The starting design was a 91-residue minibinder modelled with its β-strands and adjoining loops against a largely helical face of the bacterial ferric uptake regulation protein.

Target sequence: MSTENLPAYQPHDHKHCISDALNEAQSLCQSRGVRLTPIREKVLELVWQNHQPIGAYDILAIIAKKEDRPAQPPTVYRALDFLQEQGLVHRIASINAFIGCPHPGEHHKGCFLICENCRTTVEIDQPEINQAIQACADSHQFSIKESAIELTGLCPNCREA

Starting binder sequence: MKKYNYQLDAAYNPEGNRVTVIGLLYDLDNPEQKPLPLKYRAEMDENGRFRPGGPIEVWDLRLERQLTEEERREVLRLFRRLAEEEVRKYQ

Co-folded model of the target and the binder:
């Protein structure tokens, strides 16, 4: 029902998603006084190629194919580190990959729905989930410093297969 | 003991006054394998100094899955030592 409104699950002109992400990244970096260098922008663009997480090695391979010279691995990892620090990408630890953040200016704890069949991944931000986690931690007198929630299952499209 | 070639790349981030060191560990016995990435972060104080022992972030689960606990500890200890040497260049 509500998942039908998520672009990742619906046909759409993904070039608009990419351009919006790049424009927002430029604006955010400018406001923070940091540079979105060409390599940082290229890596972000590749992370946004679709709604599936992409690994650093795959990014490196794509860049190497487009250029006559082999890409240097530290350059890609430094770009990903910068993008993650700026909140422009999220790391999906369970699969060692990265996905673009649709709302990089917002401070939120990611909860990710990862399709085990097609790898389409969406971030959801549900106050009810955050409140339940906080309540559970409080009842055990536990102070949460970091959280990452990765849920695997089937997206709407793969459920119908 | 498992042996790697350590390639370190350090960079300073003025926004957070931090030095971040990215390590790429190339398996000497299996040179065709993709490197294992590690990240060390040092927070610099007002005097340009840092406290050793900062966090190490592991970006690839192969470190845990392919090495014994003893090998993993040794790899992380060596990486930390080398990374902190790089950070000291920023003091």
């Amino acid at each position: 029902m509500s998942t039908e409104n998520l672009p990742a699950y619906q046909p759409h002109d993904h070039k608009h998603c990419i351009s919006d992400a790049l424009n927002e990244a430029q604006s955010l970096c400018q406001s923070r006084g940091v540079r979105l260098t060409p390599i940082r922008e290229k890596v972000l663009e590749l992370v946004w190629q679709n709604h599936q997480p992409i690994g650093a090695y795959d990014i490196l391979a794509i860049i190497a194919k487009k250029e006559d010279r082999p890409a240097q691995p530290p350059t890609v990892y430094r770009a990903l580190d910068f993008l993650q620090e700026q909140g422009l990408v999220h790391r999906i630890a369970s699969i060692n990959a990265f996905i673009g953040c649709p709302h990089p200016g917002e401070h939120h704890k990611g909860c990710f729905l990862i399709c085990e069949n097609c790898r389409t991944t969406v971030e959801i931000d549900q106050p009810e989930i955050n409140q339940a986690i906080q309540a559970c931690a409080d009842s055990h007198q536990f102070s949460i410093k970091e959280s990452a929630i990765e849920l695997t299952g089937l997206c709407p499209n793969c459920r119908e297969a | 003991m498992k042996k790697y070639n350590y390639q370190l790349d350090a960079a300073y981030n003025p926004e957070g006054n931090r030095v971040t060191v990215i390590g790429l560990l190339y398996d000497l016995d299996n040179p065709e394998q993709k490197p294992l990435p590690l990240k060390y972060r040092a927070e610099m104080d007002e005097n340009g100094r840092f406290r050793p022992g900062g966090p190490i972030e592991v970006w690839d689960l192969r470190l845990e899955r392919q090495l014994t606990e003893e090998e993993r500890r040794e790899v992380l200890r060596l990486f930390r030592r080398l990374a902190e040497e790089e950070v000291r260049k920023y003091q």

The binder's Ile22, Leu24, Pro37 and Trp59 gathered around the target's Tyr77. Beside this cluster, binder residues Asp9, Arg18, Lys39 and Glu57 formed salt bridges with target residues Arg78, Glu85, Asp81 and Arg91, respectively.

All structures and changes in binding described here were predicted by computation, and none was measured. Each variant was compared with the template, the best design up to that point.

## Variant 1: W59Y

The W59Y variant was predicted to bind much more weakly than the starting design. From a binder loop, Trp59 had rested against the target's Tyr77, Asp81, Arg91 and Phe98; with tyrosine, the binder could not be placed reliably. The smaller, more polar aromatic side chain probably could not cover the same surface.

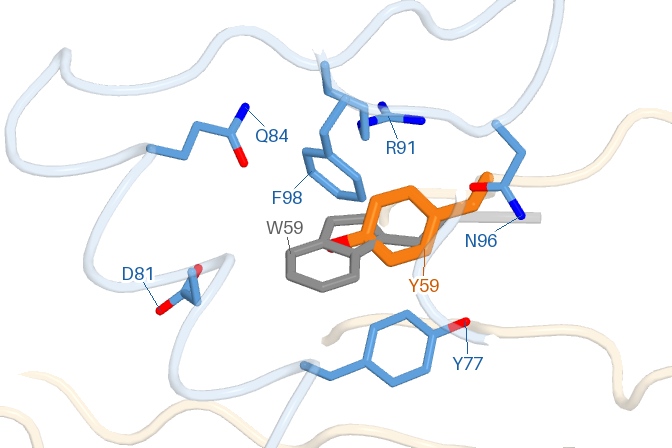
W59Y, with the old side chain in gray, the new one in orange, and target residues including Tyr77, Asp81, Arg91 and Phe98 in blue. Here and below, any dashes link polar atoms that lie close in one sampled model; the text follows the consensus of the predictions, so the two can differ.

## Variant 2: R77E

R77E left predicted binding essentially unchanged. In the binder's second helix, neither arginine nor glutamate made a lasting contact with the target, which may explain why reversing the charge mattered so little. Binder Ala11 picked up a contact with target Arg78, but the substitution was not kept.

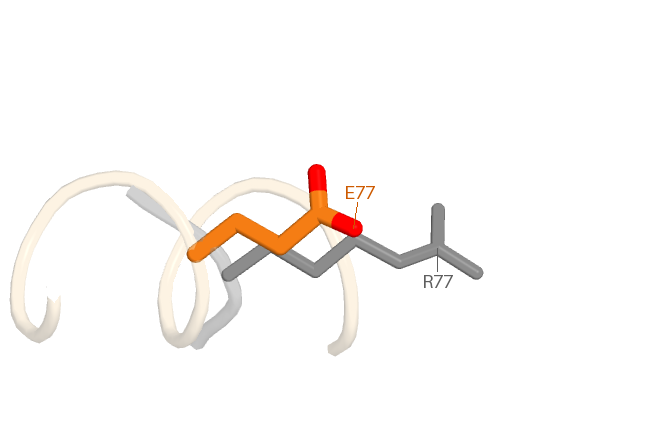
R77E, with no target residue near enough to be drawn.

## Variant 3: D60L

With D60L, the binder was predicted to bind more weakly. Its loop residue Asp60 had lain against target Asn96, and leucine kept that contact while also reaching Tyr57. Elsewhere, binder Ala11 met target Arg78, but binder Glu15 lost its hydrogen bond to target Gln86. The added nonpolar contact apparently did not repay the loss of polar interactions or a disturbance of the loop.

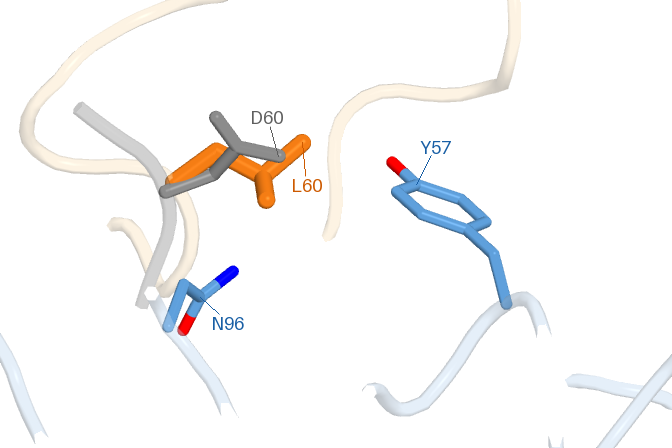
D60L beside target Tyr57 and Asn96.

## Variant 4: P37D

P37D sharply weakened predicted binding. Pro37, in the binder's third strand, had sat against the target's Tyr77, and the aspartate variant had no dependable binding arrangement. Proline offers an aromatic ring a compact nonpolar surface, whereas a carboxylate would probably be costly to bury there.

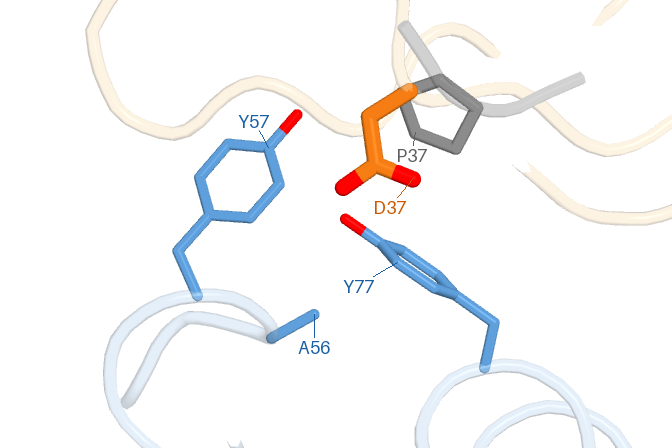
P37D superimposed on the template's pose, with target Ala56, Tyr57 and Tyr77.

## Variant 5: I22V

The binder carrying I22V was expected to bind more weakly. Ile22, in the second strand, had touched the target's Tyr77 and Arg78, while the valine variant's position on the target was uncertain. Both residues are β-branched and suit a strand, so the likelier cause was valine's shorter reach.

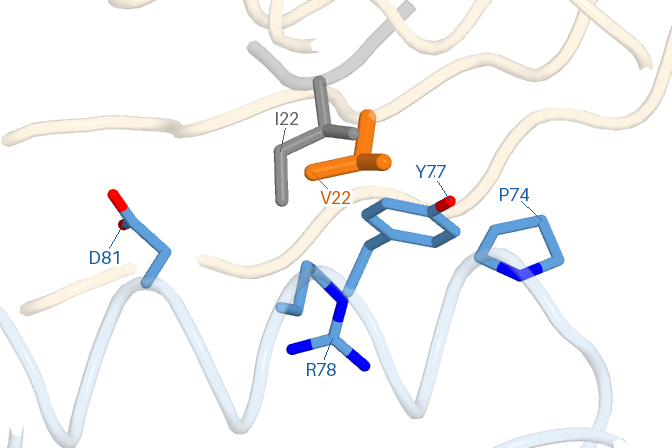
I22V among target Pro74, Tyr77, Arg78 and Asp81.

## Variant 6: R41Q

R41Q gave a variant predicted to bind more tightly, and it became the template. Arg41, in the binder's third strand, had only grazed target Asp81, and glutamine had no consistent partner. Elsewhere, binder Asp9 and Thr20 gained backbone hydrogen bonds with target Arg78, while Asp9 stopped packing against that residue and binder Glu15 lost its bond to target Gln86. The benefit may therefore have been indirect, arising from a small resettling of the strands.

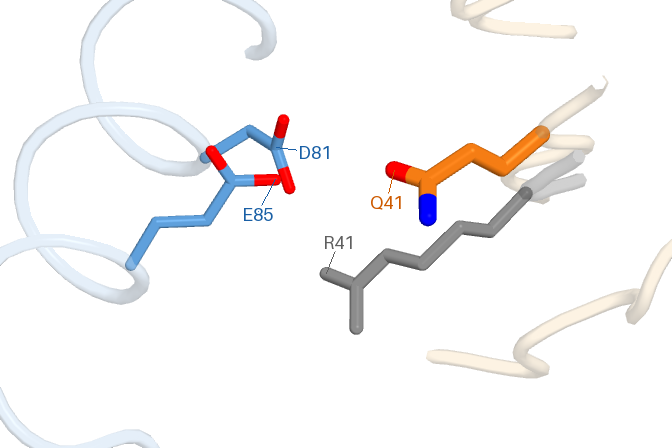
R41Q near target Asp81 and Glu85.

## Variant 7: Y26V

Y26V was predicted to make the new template bind far more weakly. Tyr26, in the binder's second strand, had made only glancing contact with target Pro73, yet valine left the complex poorly defined. So slight a contact did not explain the loss; the ring may have supported the binder's own fold.

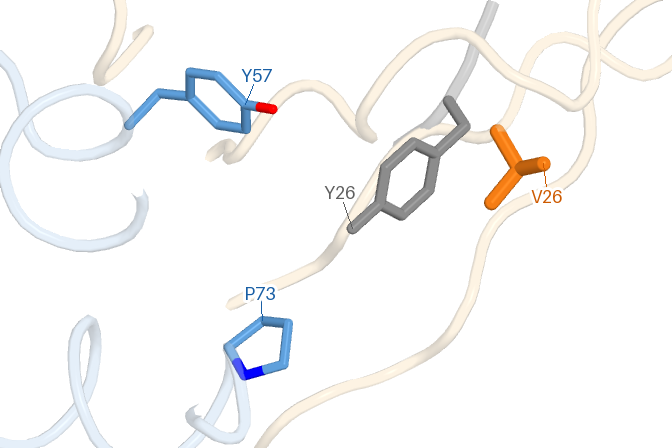
Y26V with target Tyr57 and Pro73.

## Variant 8: L24K

Much weaker binding was predicted for L24K. From the binder's second strand, Leu24 had covered the target's Pro73, Pro74 and Tyr77, and no trustworthy placement emerged with lysine. These three rings form a largely nonpolar patch, which presumably offered little compensation for stripping water from a charged amino group.

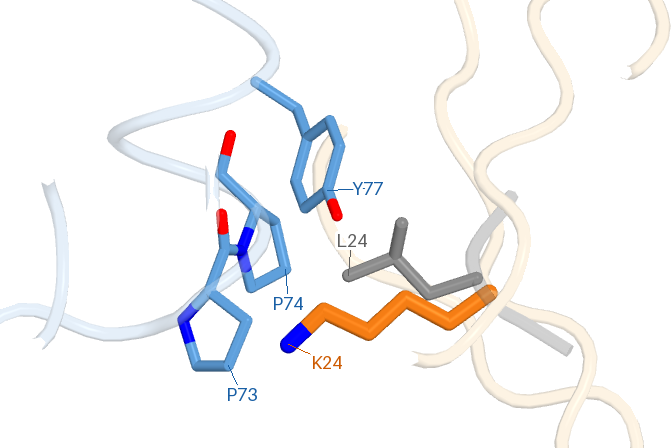
L24K overlaid on the template's pose, beside target Pro73, Pro74 and Tyr77.

## Variant 9: W59S

The W59S variant was computed to bind far more weakly. In this template, the loop tryptophan had contacted target Tyr77, Asp81 and Arg91; with serine, the binding mode was unresolved. A small hydroxyl-bearing side chain probably left most of the indole's space empty, consistent with the tyrosine result.

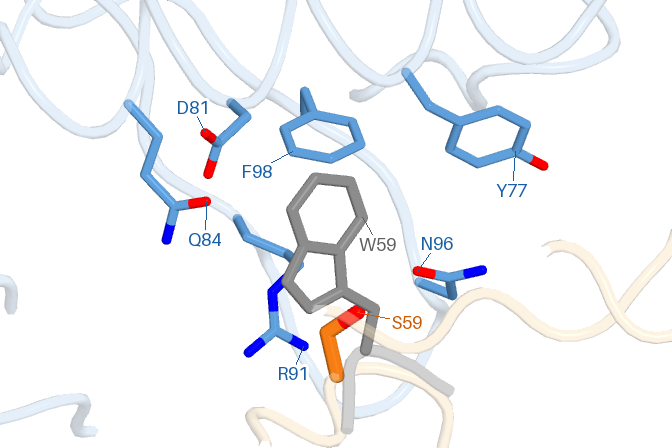
W59S laid onto the template's pose, with target residues including Tyr77, Asp81 and Arg91.

## Variant 10: P35I

After P35I, predicted binding was much weaker. The binder's loop residue Pro35 had leaned on target Tyr57, whereas isoleucine met Pro73. Binder Trp59 gained a contact with target Leu80, but binder Ile22 parted from target Arg78, and binder Asp60 lost both its packing and its hydrogen bond with target Asn96. Proline restricts the backbone, so replacing it may have altered the loop and with it the wider fit.

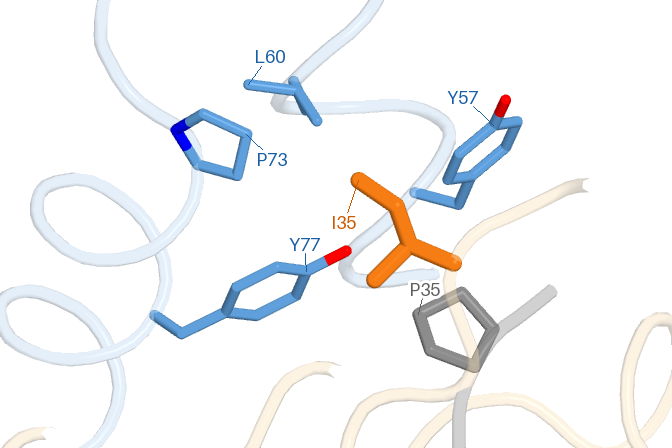
P35I with target Tyr57, Leu60, Pro73 and Tyr77.

## Variant 11: T20S

With T20S, the design was predicted to bind more tightly, and the substitution joined R41Q in the template. Thr20, in the binder's second strand, had made a backbone hydrogen bond with target Arg78; serine bonded to Asp81 instead. Binder Glu15 gained packing and a salt bridge with target Arg32, and binder Ile22 moved from Arg78 to Asp81, while binder Gln7 and Asp9 left target Pro74. Removing threonine's methyl group may have let the hydroxyl and its neighbours settle more favorably.

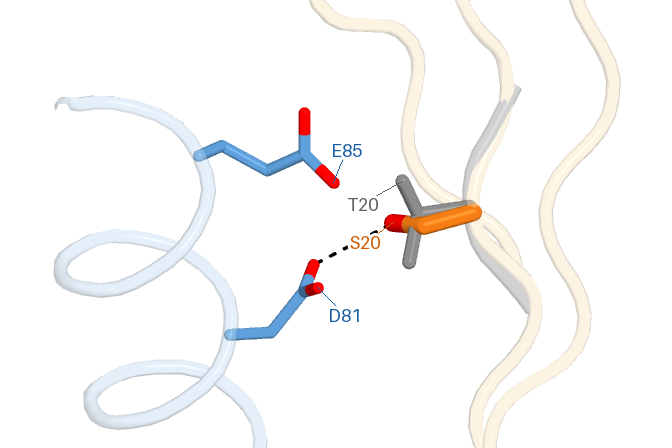
T20S near target Asp81 and Glu85, with the previous binder laid onto the new pose.

## Variant 12: N13D

N13D produced a variant expected to bind much more weakly. Asn13, in the binder's first strand, had hydrogen-bonded to target Glu85, but aspartate held no stable contact. The binder shifted, gaining contacts on the target's Pro73, Pro74 and Tyr77 while losing the links from its Glu15 to target Arg32 and from its Ser20 to target Asp81. Aspartate lacks asparagine's side-chain hydrogen-bond donor, and its charge was probably unwelcome near Glu85.

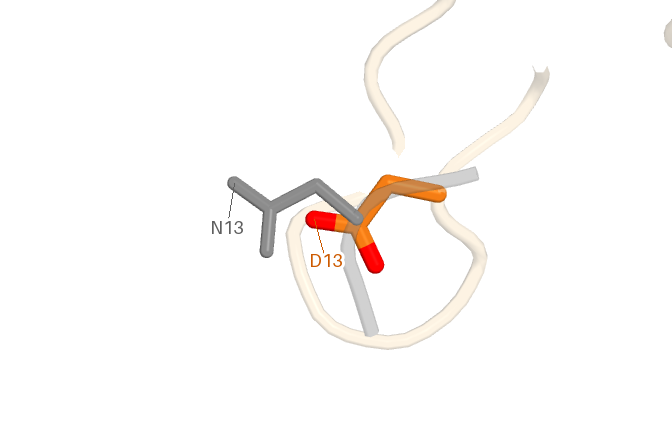
N13D, with the previous binder laid onto the new pose and no target residue close enough to be drawn.

## Variant 13: W59G

For W59G, the prediction was far weaker binding. The binder's Trp59 by now lay against target Ala56, Tyr77, Leu80, Asp81 and Phe98, and the glycine variant could not be positioned with any certainty. Removing the side chain presumably sacrificed this packing and may also have loosened the loop.

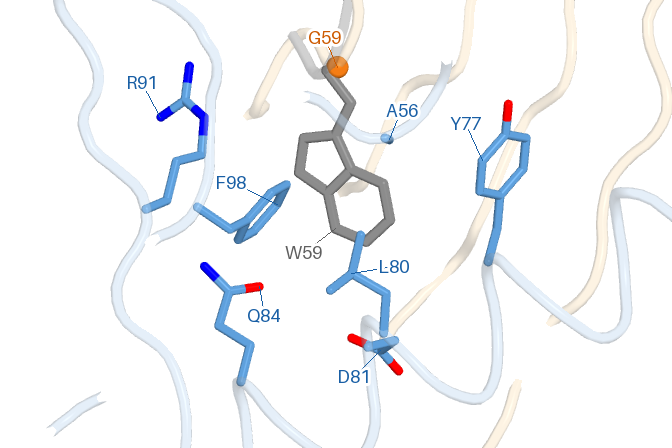
W59G superimposed on the template's pose, with target residues including Ala56, Tyr77, Leu80, Asp81 and Phe98.

## Variant 14: W59D

The W59D variant was predicted to bind much more weakly. The same tryptophan contacts were at stake, and no credible complex emerged with aspartate. A negative charge near target Asp81 may have added a penalty, but the neutral replacements had also fared badly, pointing to loss of the broad indole surface as the common cause.

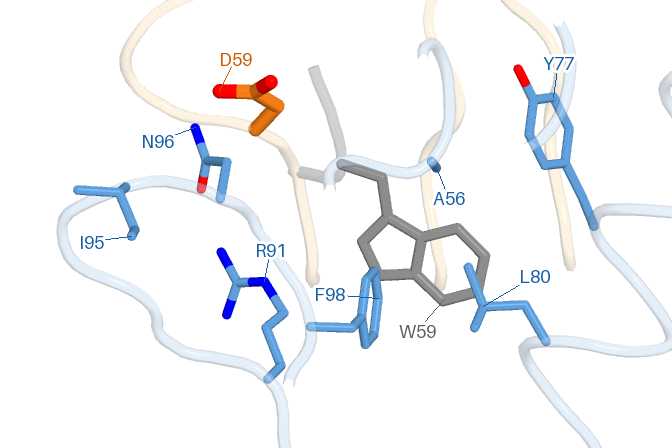
W59D overlaid on the template's pose, with target residues including Ala56, Tyr77, Leu80, Arg91 and Phe98.

## Variant 15: Q41K

Q41K was predicted to tighten binding and was carried into the template. In the binder's third strand, Gln41 had only brushed target Glu85, whereas lysine formed a salt bridge with Glu146. Binder Asn13 gained a hydrogen bond to the backbone of target Glu85, and binder Ser20 packed against that glutamate, although binder Arg51 came near the like charge of target Lys145.

The salt bridge plausibly helped, but charge alone was not the explanation, since arginine here had been less favorable than glutamine. Lysine's slimmer tip, or the fit established after T20S, may have made the pairing possible.

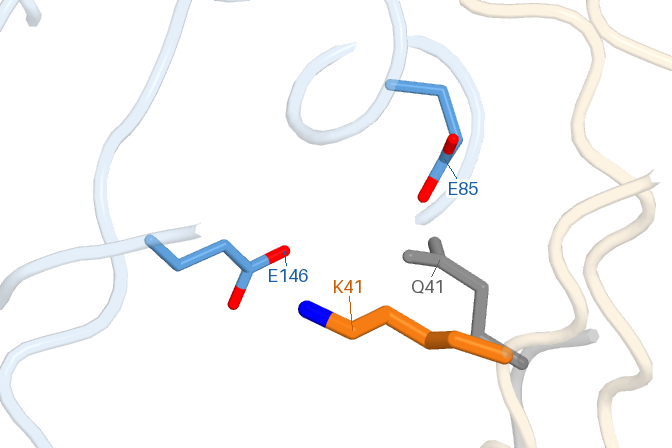
Q41K with target Glu85 and Glu146.

## Variant 16: E57D

With E57D, the binder was computed to bind far more weakly. Glu57, in its fourth strand, had hydrogen-bonded to target Gln84 and lain against Arg91; aspartate made only a salt bridge with Arg91. Binder Leu24, Trp59 and Asp60 gained contacts, but binder Asn13 and Ser20 lost interactions with target Glu85, and binder Lys34 left target Leu60. The shorter side chain probably could not span Gln84 and Arg91 while preserving the surrounding fit.

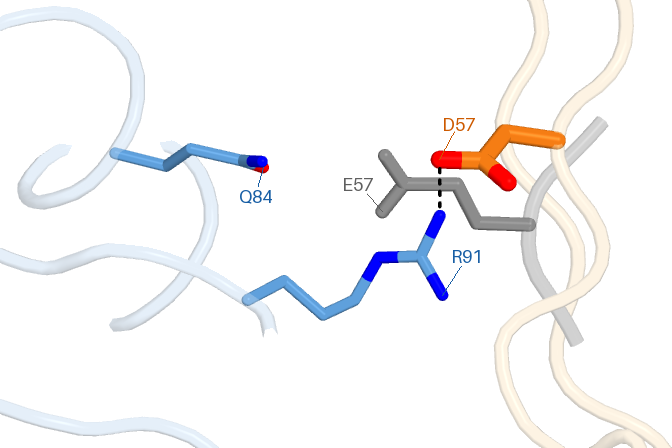
E57D beside target Gln84 and Arg91.

## The resulting design and the target's preferences

The best design was variant 15, which differed from the start by T20S/R41K, the lysine having arrived by way of glutamine. It was predicted to bind much more tightly than the starting design, and its interface was modelled with confidence.

Final binder sequence: MKKYNYQLDAAYNPEGNRVSVIGLLYDLDNPEQKPLPLKYKAEMDENGRFRPGGPIEVWDLRLERQLTEEERREVLRLFRRLAEEEVRKYQ

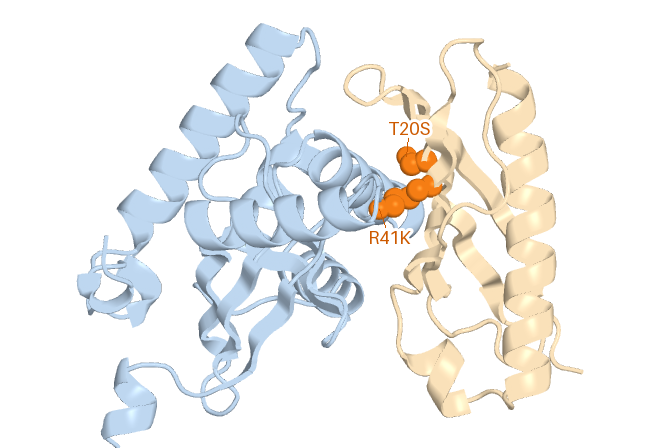
The whole final complex, with the target in pale blue, the binder in pale orange and the side chains changed by T20S/R41K as orange spheres.

The predictions favored a binder with close, nonpolar packing around the target's Pro73, Pro74, Tyr77 and Phe98. On the binder, this meant tryptophan at 59, leucine at 24, isoleucine at 22 and prolines at 35 and 37. Tyrosine was also preferred to valine at 26, despite little direct contact.

Around that core, the predictions favored polar side chains of the appropriate size: binder Ser20 for target Asp81, a hydrogen-bond donor such as Asn13 for Glu85, Lys41 for Glu146, and the full reach of Glu57 for Gln84 and Arg91. Binder Asp9, Glu15, Arg18 and Lys39 supplied further salt bridges, although none was tested by substitution.

The changes to avoid, according to these predictions, were shrinking the core side chains, placing charge against the nonpolar patch, putting an acid at binder position 13 and exchanging binder Asp60 for leucine. Chemical similarity was a poor guide: T20S, I22V and E57D each removed a single carbon, and only the first was predicted to bind more tightly.